Designing an antibody Fv against the BRCT domain of Leishmania major Pescadillo homolog

The most distinctive residue at this site was a lysine on one of the target's helices, which met a tyrosine and a cluster of acidic side chains on the starting antibody. The target was the BRCT domain of the Pescadillo homolog from Leishmania major, and the binder was an Fv. All structures and binding effects here were computed, not measured.

Target sequence: KVRELFRGLTFFISREVPAKHFALVINACGGRVATDYVPSNITHVVVDRPALPPGMKKHDQLEYVQPQYIFDCLNARLVLPVTGYRI

Starting design: VH: EVQLVESGGGLVQPGGSLRLSCAASGFTFSNYYMNWVRQAPGKGLEWVGEIDTKQNDDTTHYAESVKGRFTISRDDSKNSLYLQMNSLKTEDTAVYYCARDSPGTVTEPTEDIFSGPWGQGTTVTVSS VL: DIVMTQTPLSLSVTPGQPASISCKSSQSLLLFGEFSLLNWVLQKPGQSPQRLIYEASERVSGVPDRFSGSGSGTDFTLKISRVEAEDVGVYYCMQDLSLYTFGQGTKLEIK

Predicted starting complex, target first:
């Protein structure tokens, strides 16, 4: 059920990612989109760069993924393994 | 309770200027894209323009009919949206509404992001 | 620009009877191949517009279930299963995939 696909997941969208459409899709799929980068409040970080943005300290418990991850999860109707989408 | 209240309308001569305001309350204004929409007397709804969130550098987009004459701005610290209208024409006569668009961030999964009021509107009359 | 075309532009309905309004977009409104970003907006006489349907078929909270939206991509329909006196007004389809554009509006009246 696509409306529950991201239930329980909270995404932070990096500045270079087009936020409006990604936030809409994540929300339509039952996920949340965080306002600020607060690692204790998020599960996934969407980054469209070869490395993390300056000032973004990596936390091992977060999943740092390419925007394509969102597309592919939706197409598959499944929260896919992050392998292959990691930053 | 989500509320949008437009103000600043009035009577102005062609070529004149007017600044409209929209006061927002009941939601996290800074998270939302915002729009101006107008309705000429007896006519349908016409989109005027959009302003993005701070995360997207408050980027604006305009309908061709107003491009170059109208400027949309926002002040997140005052929960306010603005429309500066210059070089007004008689065809700009309308009721002007501010409208909440989708958010750039979603802080709660239960938030009804599409349940948004339009304001009550403010009337602009451009007439000699 | 995405052009939205509504039919009919005027509709006169006996109370209790169904009504149907069509909206066609000049381009596909699909986002991520899944969500059609098509909205239905009602403006009752003397009132500000209000959204009834988003994402083609999702009712806004508080909208009666006699309102239903359907369609995907470019062809969309709003149906009212049993028209009531409070349903009078002008109905607009509106796309929000690329900025906003509105259809011409459909005026619903009671016979």
């Amino acid at each position: 059920k696509v409306r529950e696909l991201f239930r329980g997941l909270t995404f932070f969208i990096s500045r270079e990612v087009p936020a409006k459409h990604f936030a809409l899709v994540i929300n339509a799929c039952g996920g949340r989109v965080a306002t600020d980068y607060v690692p204790s409040n998020i599960t996934h970080v969407v980054v469209d760069r070869p490395a993390l943005p300056p000032g973004m300290k990596k936390h091992d418990q977060l999943e740092y993924v390419q925007p394509q991850y969102i597309f592919d999860c939706l197409n598959a109707r499944l929260v896919l393994p992050v392998t292959g989408y990691r930053i | 309770e989500v509320q949008l209240v437009e103000s600043g309308g009035g009577l102005v001569q062609p070529g004149g200027s007017l600044r409209l305001s929209c006061a927002a309350s009941g939601f996290t204004f800074s998270n939302y894209y915002m729009n101006w929409v107008r309705q000429a007397p007896g006519k349908g709804l016409e989109w005027v323009g959009e302003i993005d969130t701070k995360q997207n550098d408050d980027t604006t987009h305009y309908a061709e009919s107003v491009k170059g004459r109208f400027t949309i701005s926002r002040d997140d610290s005052k929960n306010s949206l603005y429309l500066q209208m210059n070089s007004l024409k008689t065809e700009d006569t309308a009721v002007y509404y501010c409208a909440r668009d989708s958010p750039g961030t979603v802080t709660e999964p239960t938030e009804d992001i599409f349940s948004g009021p339009w304001g009550q509107g403010t009337t602009v009359t451009v007439s000699s | 620009d995405i052009v939205m075309t509504q039919t009919p532009l005027s509709l006169s309905v006996t109370p209790g009877q169904p009504a149907s309004i069509s909206c066609k977009s000049s381009q596909s409104l699909l986002l991520f191949g899944e969500f059609s970003l098509l909205n239905w907006v009602l403006q009752k006489p003397g009132q500000s517009p209000q959204r009834l349907i988003y994402e083609a078929s999702e009712r806004v909270s508080g909208v009666p279930d006699r309102f239903s939206g359907s369609g995907s991509g470019t062809d969309f329909t709003l149906k009212i299963s049993r028209v009531e006196a409070e349903d009078v007004g002008v109905y607009y389809c509106m796309q929000d995939l690329s900025l906003y554009t509105f259809g011409q509006g459909t005026k619903l009246e009671i016979k």

Numbering runs sequentially along each chain, not by an antibody scheme. Binder residues are marked heavy-chain or light-chain. Each round edited the incumbent, meaning the best design up to that point.

At the start, that lysine, target K20, lay against heavy-chain Y33 and formed salt bridges with heavy-chain E50 and D101. CDR-H3 ran alongside target R32 to T35, while CDR-L1 covered a hydrophobic patch around target V25 and L74.

In round 1, weaker binding was computed for heavy-chain S102→E. The serine, in CDR-H3, had only grazed target K20, and the variant could not be placed reliably. Another acid might look attractive near a lysine, but it may have crowded the carboxylates already there.

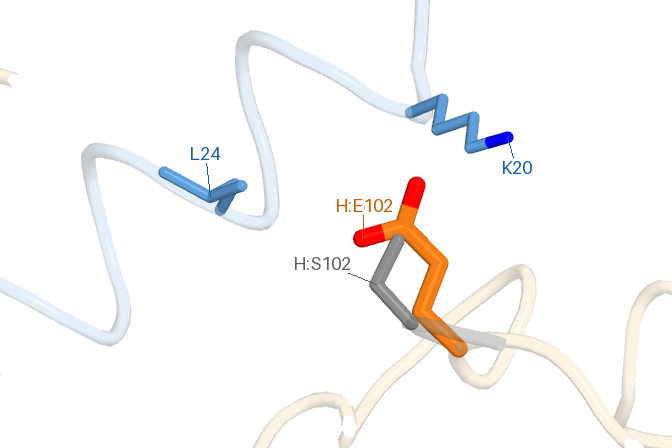
Heavy-chain S102→E near target K20 and L24, with the old side chain gray, the new one orange and target residues blue. Dashes in these pictures mark polar contacts in a single prediction; some don't hold up in repeat predictions, and the text doesn't count them.

In round 2, heavy-chain N56→R + light-chain E34→Y + light-chain L97→Y seemed to help predicted binding. In CDR-H2, the asparagine had made no stable contact, whereas the longer arginine hydrogen-bonded to the backbone of target I13, R15 and V17 and rested against A19. Light-chain Y34 traded a salt bridge to target R77 for packing against V2 and R77, while still touching L74. Light-chain Y97 kept the backbone hydrogen bond to target H21, and light-chain Y100 gained a hydrogen bond to target K20. The credit could not be divided, and all three edits were carried forward.

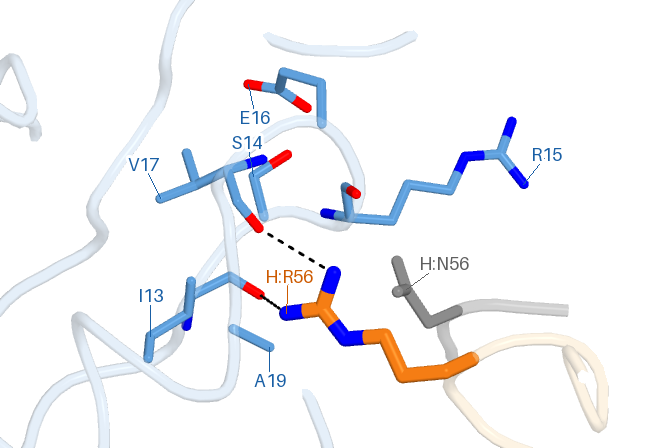
Heavy-chain N56→R beside target I13 to V17 and A19.

With heavy-chain T105→V + heavy-chain I113→L in place, the round 3 binder was predicted to outbind the incumbent. Valine sat against target T35 much as threonine had, while leucine reached target N27 and A28, where isoleucine had lacked a lasting contact in the incumbent. Neighbouring CDR-H3 residues gained packing on target L24, G31 and V33, although the light chain lost contacts with target R3 and C29. A better-seated loop was a plausible explanation, and both edits were kept.

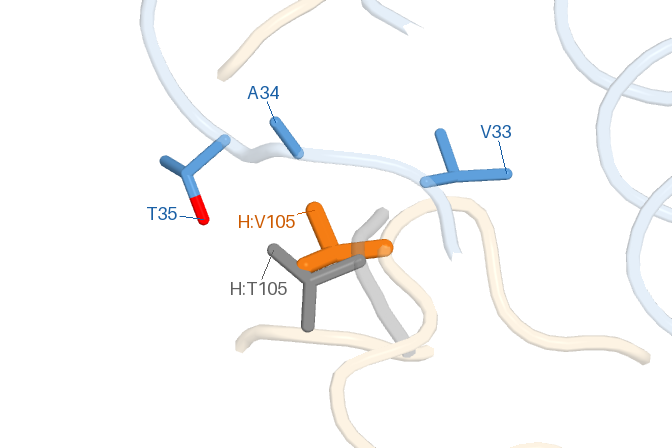
Heavy-chain T105→V beside target V33, A34 and T35.

Round 4 evaluated light-chain Y34→E + light-chain S36→N, and the result was modelled as binding about as tightly as the incumbent. The restored glutamate gave up packing on target V2 and R77 but recovered its salt bridge to R77. Neither serine nor asparagine at light-chain 36 engaged the target. This suggested that R77 could be met with either a ring or a charge. The incumbent stayed.

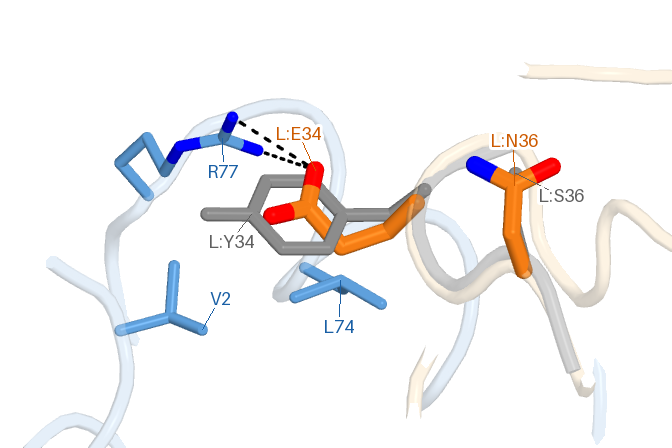
Light-chain Y34→E + light-chain S36→N with target V2, L74 and R77.

For heavy-chain R56→F + heavy-chain F114→I + light-chain L31→N in round 5, the computation gave much weaker binding. No dependable pose emerged, so only the old contacts offered clues. Phenylalanine could not supply arginine's hydrogen bonds to the target backbone, isoleucine offered less surface to target L24, and asparagine put a polar group where leucine had covered target H21 and V25. Any of these could have contributed.

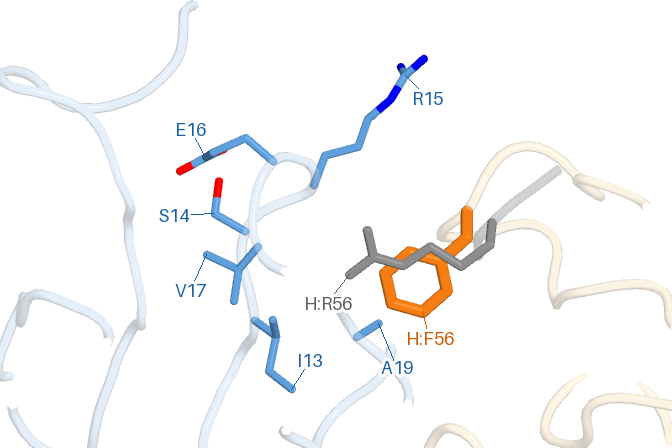
Heavy-chain R56→F beside target I13 to V17 and A19.

In round 6, heavy-chain Y33→E + heavy-chain D101→Q + light-chain L37→I seemed to hurt predicted binding badly. The new CDR-H1 glutamate formed a salt bridge with target K20, but tyrosine's packing and aspartate's salt bridge were gone, and glutamine hardly reached the lysine. Isoleucine only skimmed target L24, which leucine had covered, and the pose shifted. In this combination, an acid at a new position apparently could not replace the original arrangement.

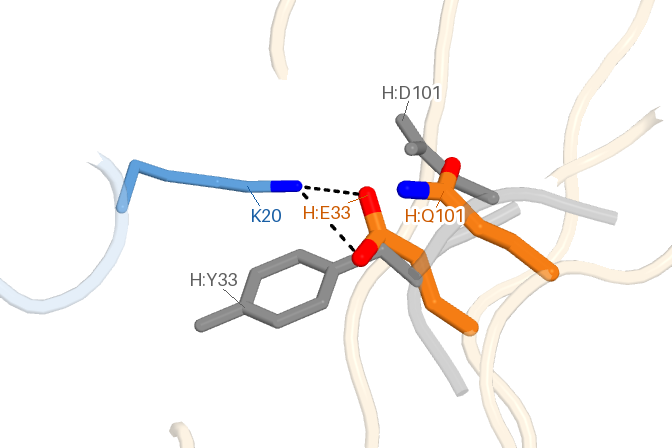
Heavy-chain Y33→E + heavy-chain D101→Q around target K20, with the incumbent overlaid on the new pose.

With heavy-chain V106→L, the round 7 binder was predicted to fall far short of the incumbent. Valine had nestled against target N27, R32 and V33. Leucine retained the N27 contact and the main-chain hydrogen bond to V33 but lost the other packing, and heavy-chain P109 came off target G31. The compact, beta-branched valine probably fitted better where the two backbones ran close together.

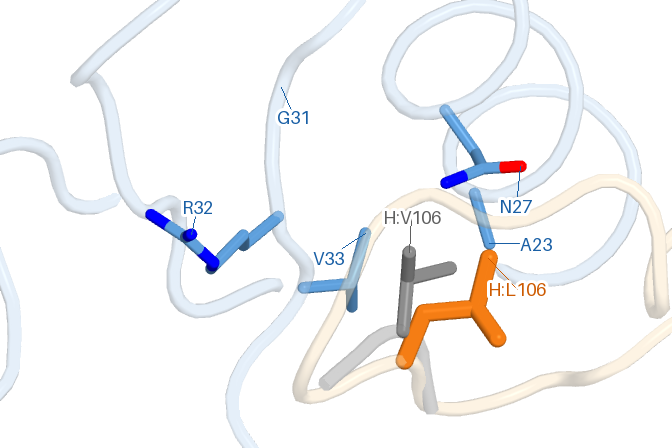
Heavy-chain V106→L among target A23, N27 and G31 to V33.

Round 8 tested heavy-chain Y33→H + heavy-chain D101→S + heavy-chain T107→Q, giving a far looser binder in the prediction. Neither histidine nor serine maintained contact with target K20. Glutamine merely brushed target R32, where threonine had made a backbone hydrogen bond, and heavy-chain V106 lost its pairing with target V33. Both the lysine pocket and the CDR-H3 contacts were disturbed, so no single edit could be blamed.

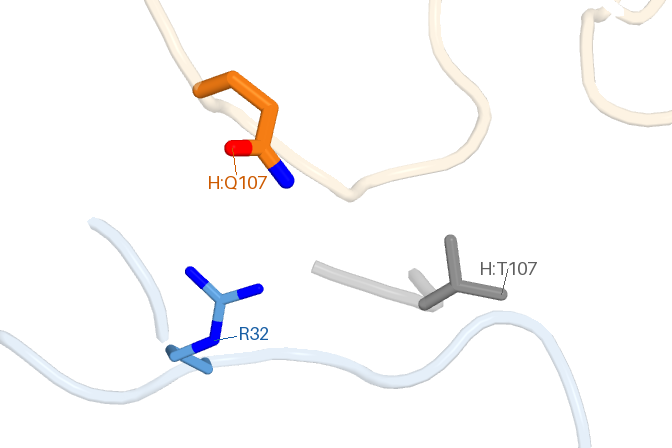
Heavy-chain T107→Q beside target R32, with the incumbent overlaid on the new pose.

In round 9, heavy-chain D101→P + heavy-chain P109→M + light-chain L31→F was computed to bind much more weakly. The variant had no trustworthy pose. The edits removed a charge partner of target K20, replaced the proline lying over target G30 to R32, and enlarged the side chain facing target H21 and V25. Adding one proline and removing another may also have reshaped CDR-H3.

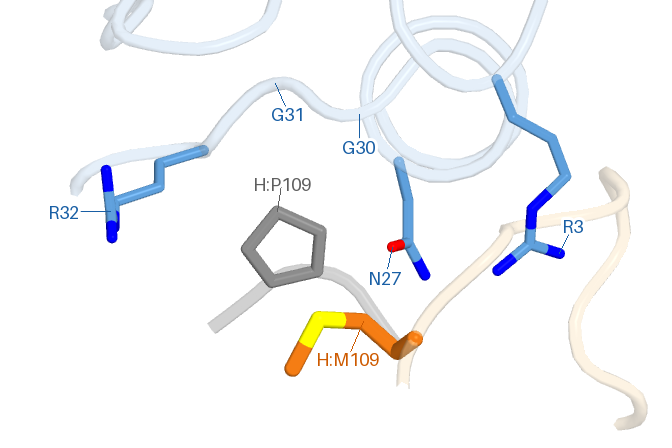
Heavy-chain P109→M near target N27 and G30 to R32, overlaid on the incumbent's pose.

The heavy-chain V106→Y edit of round 10 seemed to hurt modelled binding. Tyrosine preserved the contacts with target N27 and R32 and the main-chain bond to V33, but no longer packed against V33. Heavy-chain P109 also lost its seat on target G30 to R32, suggesting that the ring was accommodated at a neighbour's expense.

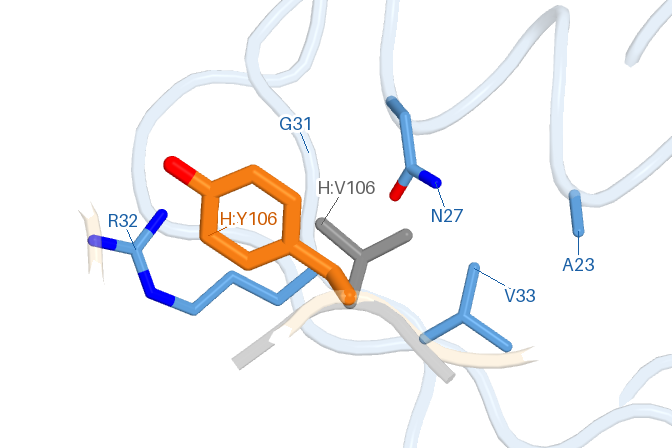
Heavy-chain V106→Y among target A23, N27 and G31 to V33.

With heavy-chain Y33→Q in round 11, the binder was expected to underperform the incumbent by a wide margin. Glutamine hydrogen-bonded to target K20 where tyrosine had packed against it, and farther away heavy-chain V106 lost its backbone bond to target V33. An aromatic ring can support lysine's long hydrocarbon stem, and this lone edit suggested that a polar contact was a poor substitute.

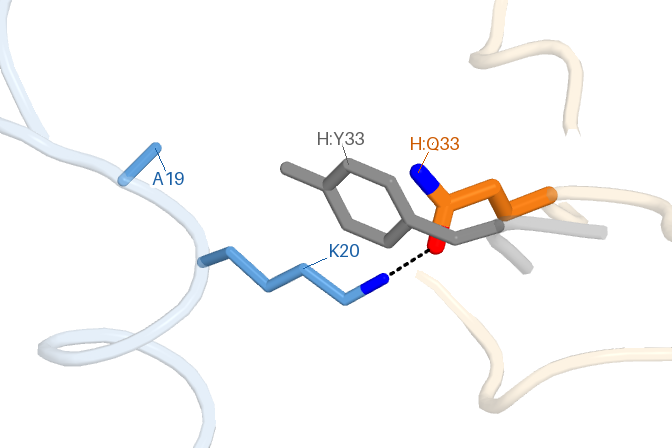
Heavy-chain Y33→Q beside target A19 and K20.

Under evaluation in round 12 was heavy-chain E111→P + light-chain Y34→G + light-chain Y97→L, predicted to be a much looser binder. Its position on the target was uncertain. Glycine removed the ring that had touched target V2, L74 and R77, and leucine replaced the ring on target H21. The glutamate had scarcely met target R3, though proline could have strained CDR-H3. These effects could not be separated.

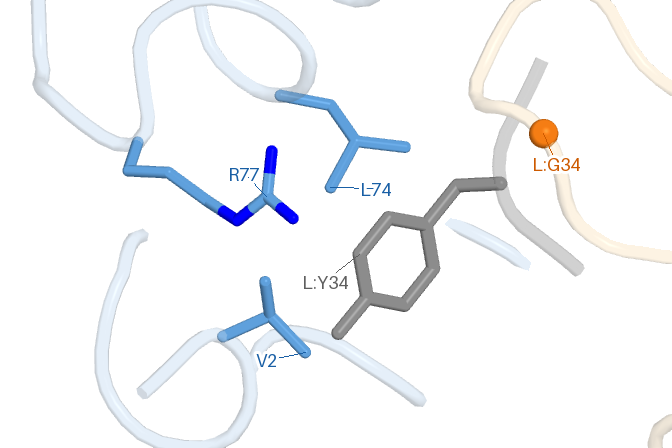
Light-chain Y34→G near target V2, L74 and R77, overlaid on the incumbent's pose.

For heavy-chain E108→W in round 13, computed binding was far weaker. Tryptophan lay against target R32 in place of glutamate's salt bridge, and heavy-chain V106 lost its packing on target N27 and R32 along with its backbone bond to V33. The charge pair may have helped hold this stretch of loop in register.

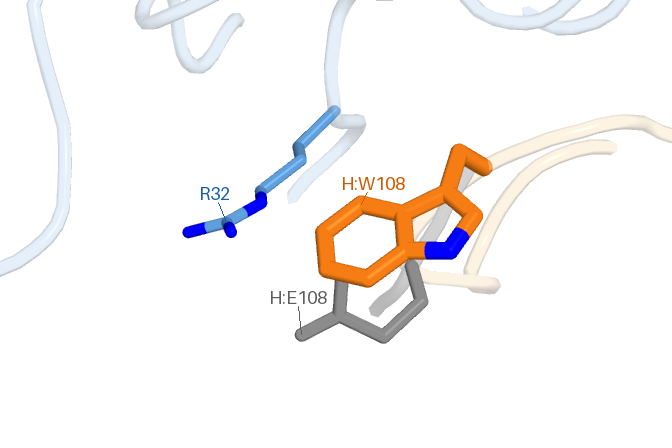
Heavy-chain E108→W beside target R32.

In round 14, heavy-chain P103→K appeared to do great harm to predicted binding. Proline had made only glancing contact with target A23 and N27, and lysine found no steady partner. The main-chain bond to target V33 moved from heavy-chain V106 to heavy-chain T107. That slip suggested that the proline mattered by shaping the loop.

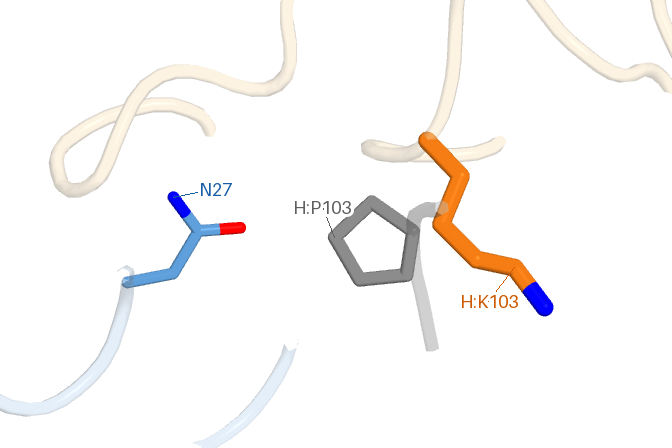
Heavy-chain P103→K near target N27.

Carrying heavy-chain V106→L + heavy-chain L113→M, the round 15 binder was predicted to trail the incumbent. The new leucine again lost packing on target R32 and V33, while methionine touched target N27 but not A28. The drop was smaller than with heavy-chain V106→L alone, a difference the contacts did not explain.

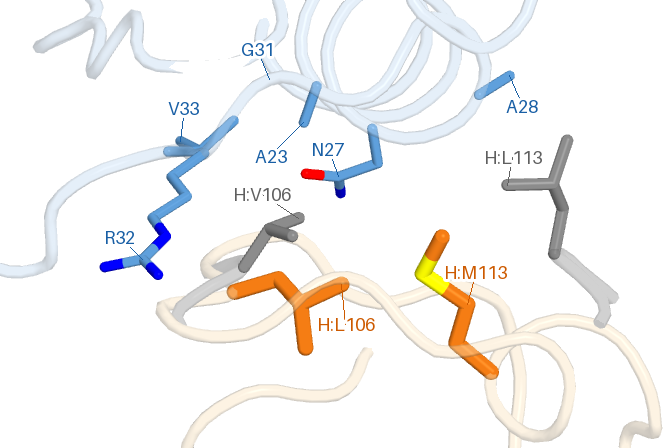
Heavy-chain V106→L + heavy-chain L113→M with target N27, A28, R32 and V33.

Round 16 evaluated heavy-chain T110→N, and the result was a tighter predicted binder than the incumbent. Both residues made a backbone hydrogen bond to target N27, and the only contact gained was between light-chain F35 and target C29. Asparagine may have suited the local bend of CDR-H3, but the contacts gave no clear reason. The edit was carried forward.

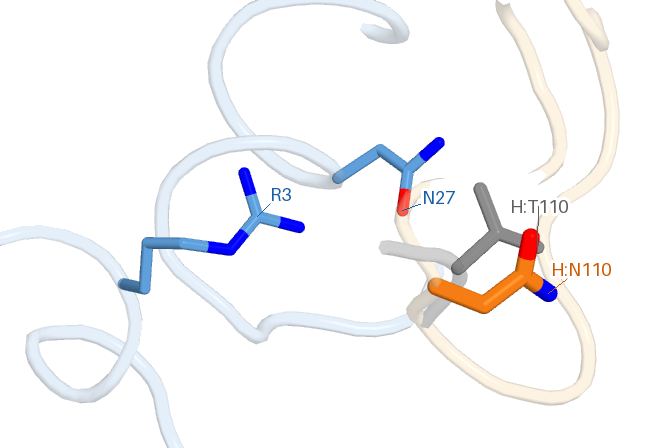
Heavy-chain T110→N near target R3 and N27.

For heavy-chain T107→H + light-chain Y97→D in round 17, much weaker binding was computed than for the new incumbent. Histidine lost threonine's backbone bond to target R32 and only brushed N27. In CDR-L3, aspartate added a hydrogen bond to target H21 but gave up tyrosine's packing there. The added bond apparently did not offset the combined losses.

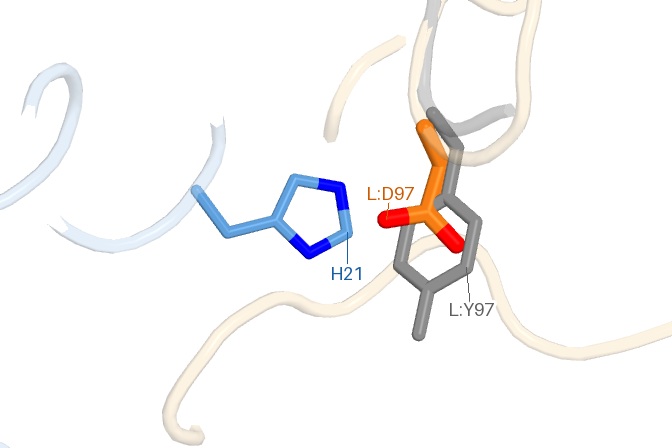
Light-chain Y97→D beside target H21.

In round 18, heavy-chain P109→H + heavy-chain L113→H + light-chain L31→S seemed to cut predicted binding sharply. No convincing pose was found. The proline had covered target G30 to R32, the heavy-chain leucine target N27, and the light-chain leucine target H21 and V25. Making all of them polar probably cost too much close packing.

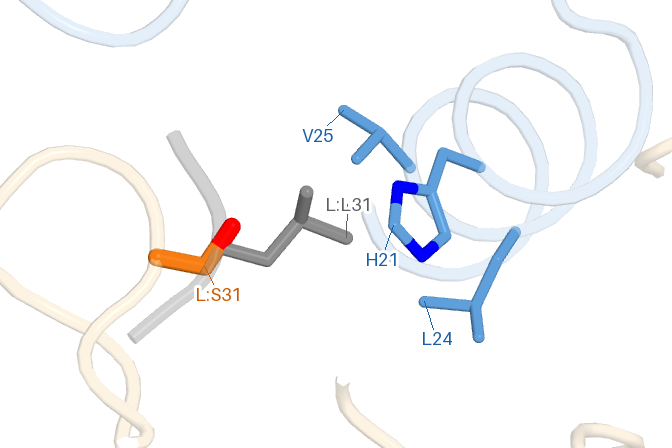
Light-chain L31→S near target H21, L24 and V25, overlaid on the incumbent's pose.

The best design overall came from round 16. It carried heavy-chain N56→R + T105→V + T110→N + I113→L and light-chain E34→Y + L97→Y. Its interface was modelled with confidence, and it was predicted to bind far better than the start.

Final design: VH: EVQLVESGGGLVQPGGSLRLSCAASGFTFSNYYMNWVRQAPGKGLEWVGEIDTKQRDDTTHYAESVKGRFTISRDDSKNSLYLQMNSLKTEDTAVYYCARDSPGVVTEPNEDLFSGPWGQGTTVTVSS VL: DIVMTQTPLSLSVTPGQPASISCKSSQSLLLFGYFSLLNWVLQKPGQSPQRLIYEASERVSGVPDRFSGSGSGTDFTLKISRVEAEDVGVYYCMQDYSLYTFGQGTKLEIK

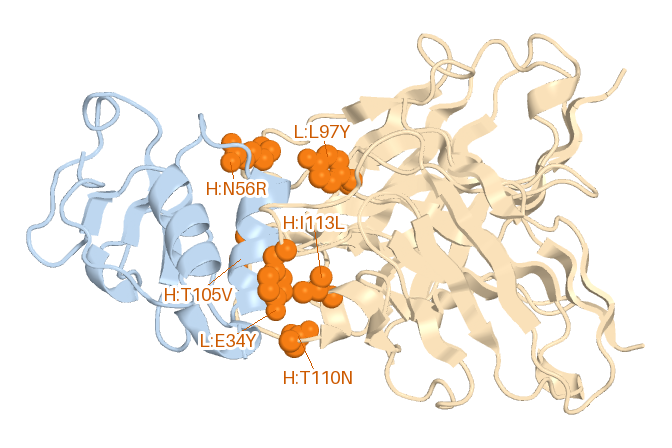
The final complex, with the target pale blue, the binder pale orange and side chains that differ from the start as orange spheres.

Around target K20, the predictions favored tyrosine at heavy-chain 33 alongside the acids at heavy-chain 50 and 101. The favored design also offered a long hydrogen-bond donor, heavy-chain R56, to the target backbone around R15 and V17. Along target N27 to T35, it used a compact valine at heavy-chain 106, an acid at 108 facing target R32, and proline at 103 and asparagine at 110, both probably for loop shape. Nonpolar heavy-chain V105, P109 and L113 completed that surface, though they were only tested in combinations.

On the other side, the favored design covered the patch around target L24, V25 and L74 with hydrophobic light-chain L31, F32, F35 and L37, although neither phenylalanine was ever varied. Light-chain Y97 lay against target H21, and light-chain 34 seemed to accept tyrosine or glutamate.

The predictions argued against larger side chains at heavy-chain 106, an extra acid at heavy-chain 102, changes to the CDR-H3 prolines, and giving up the ring on target K20 for a polar contact. Salt bridges to target R3 appeared in many variants predicted to bind worse, so they were no substitute for keeping K20 enclosed and CDR-H3 paired with the target backbone.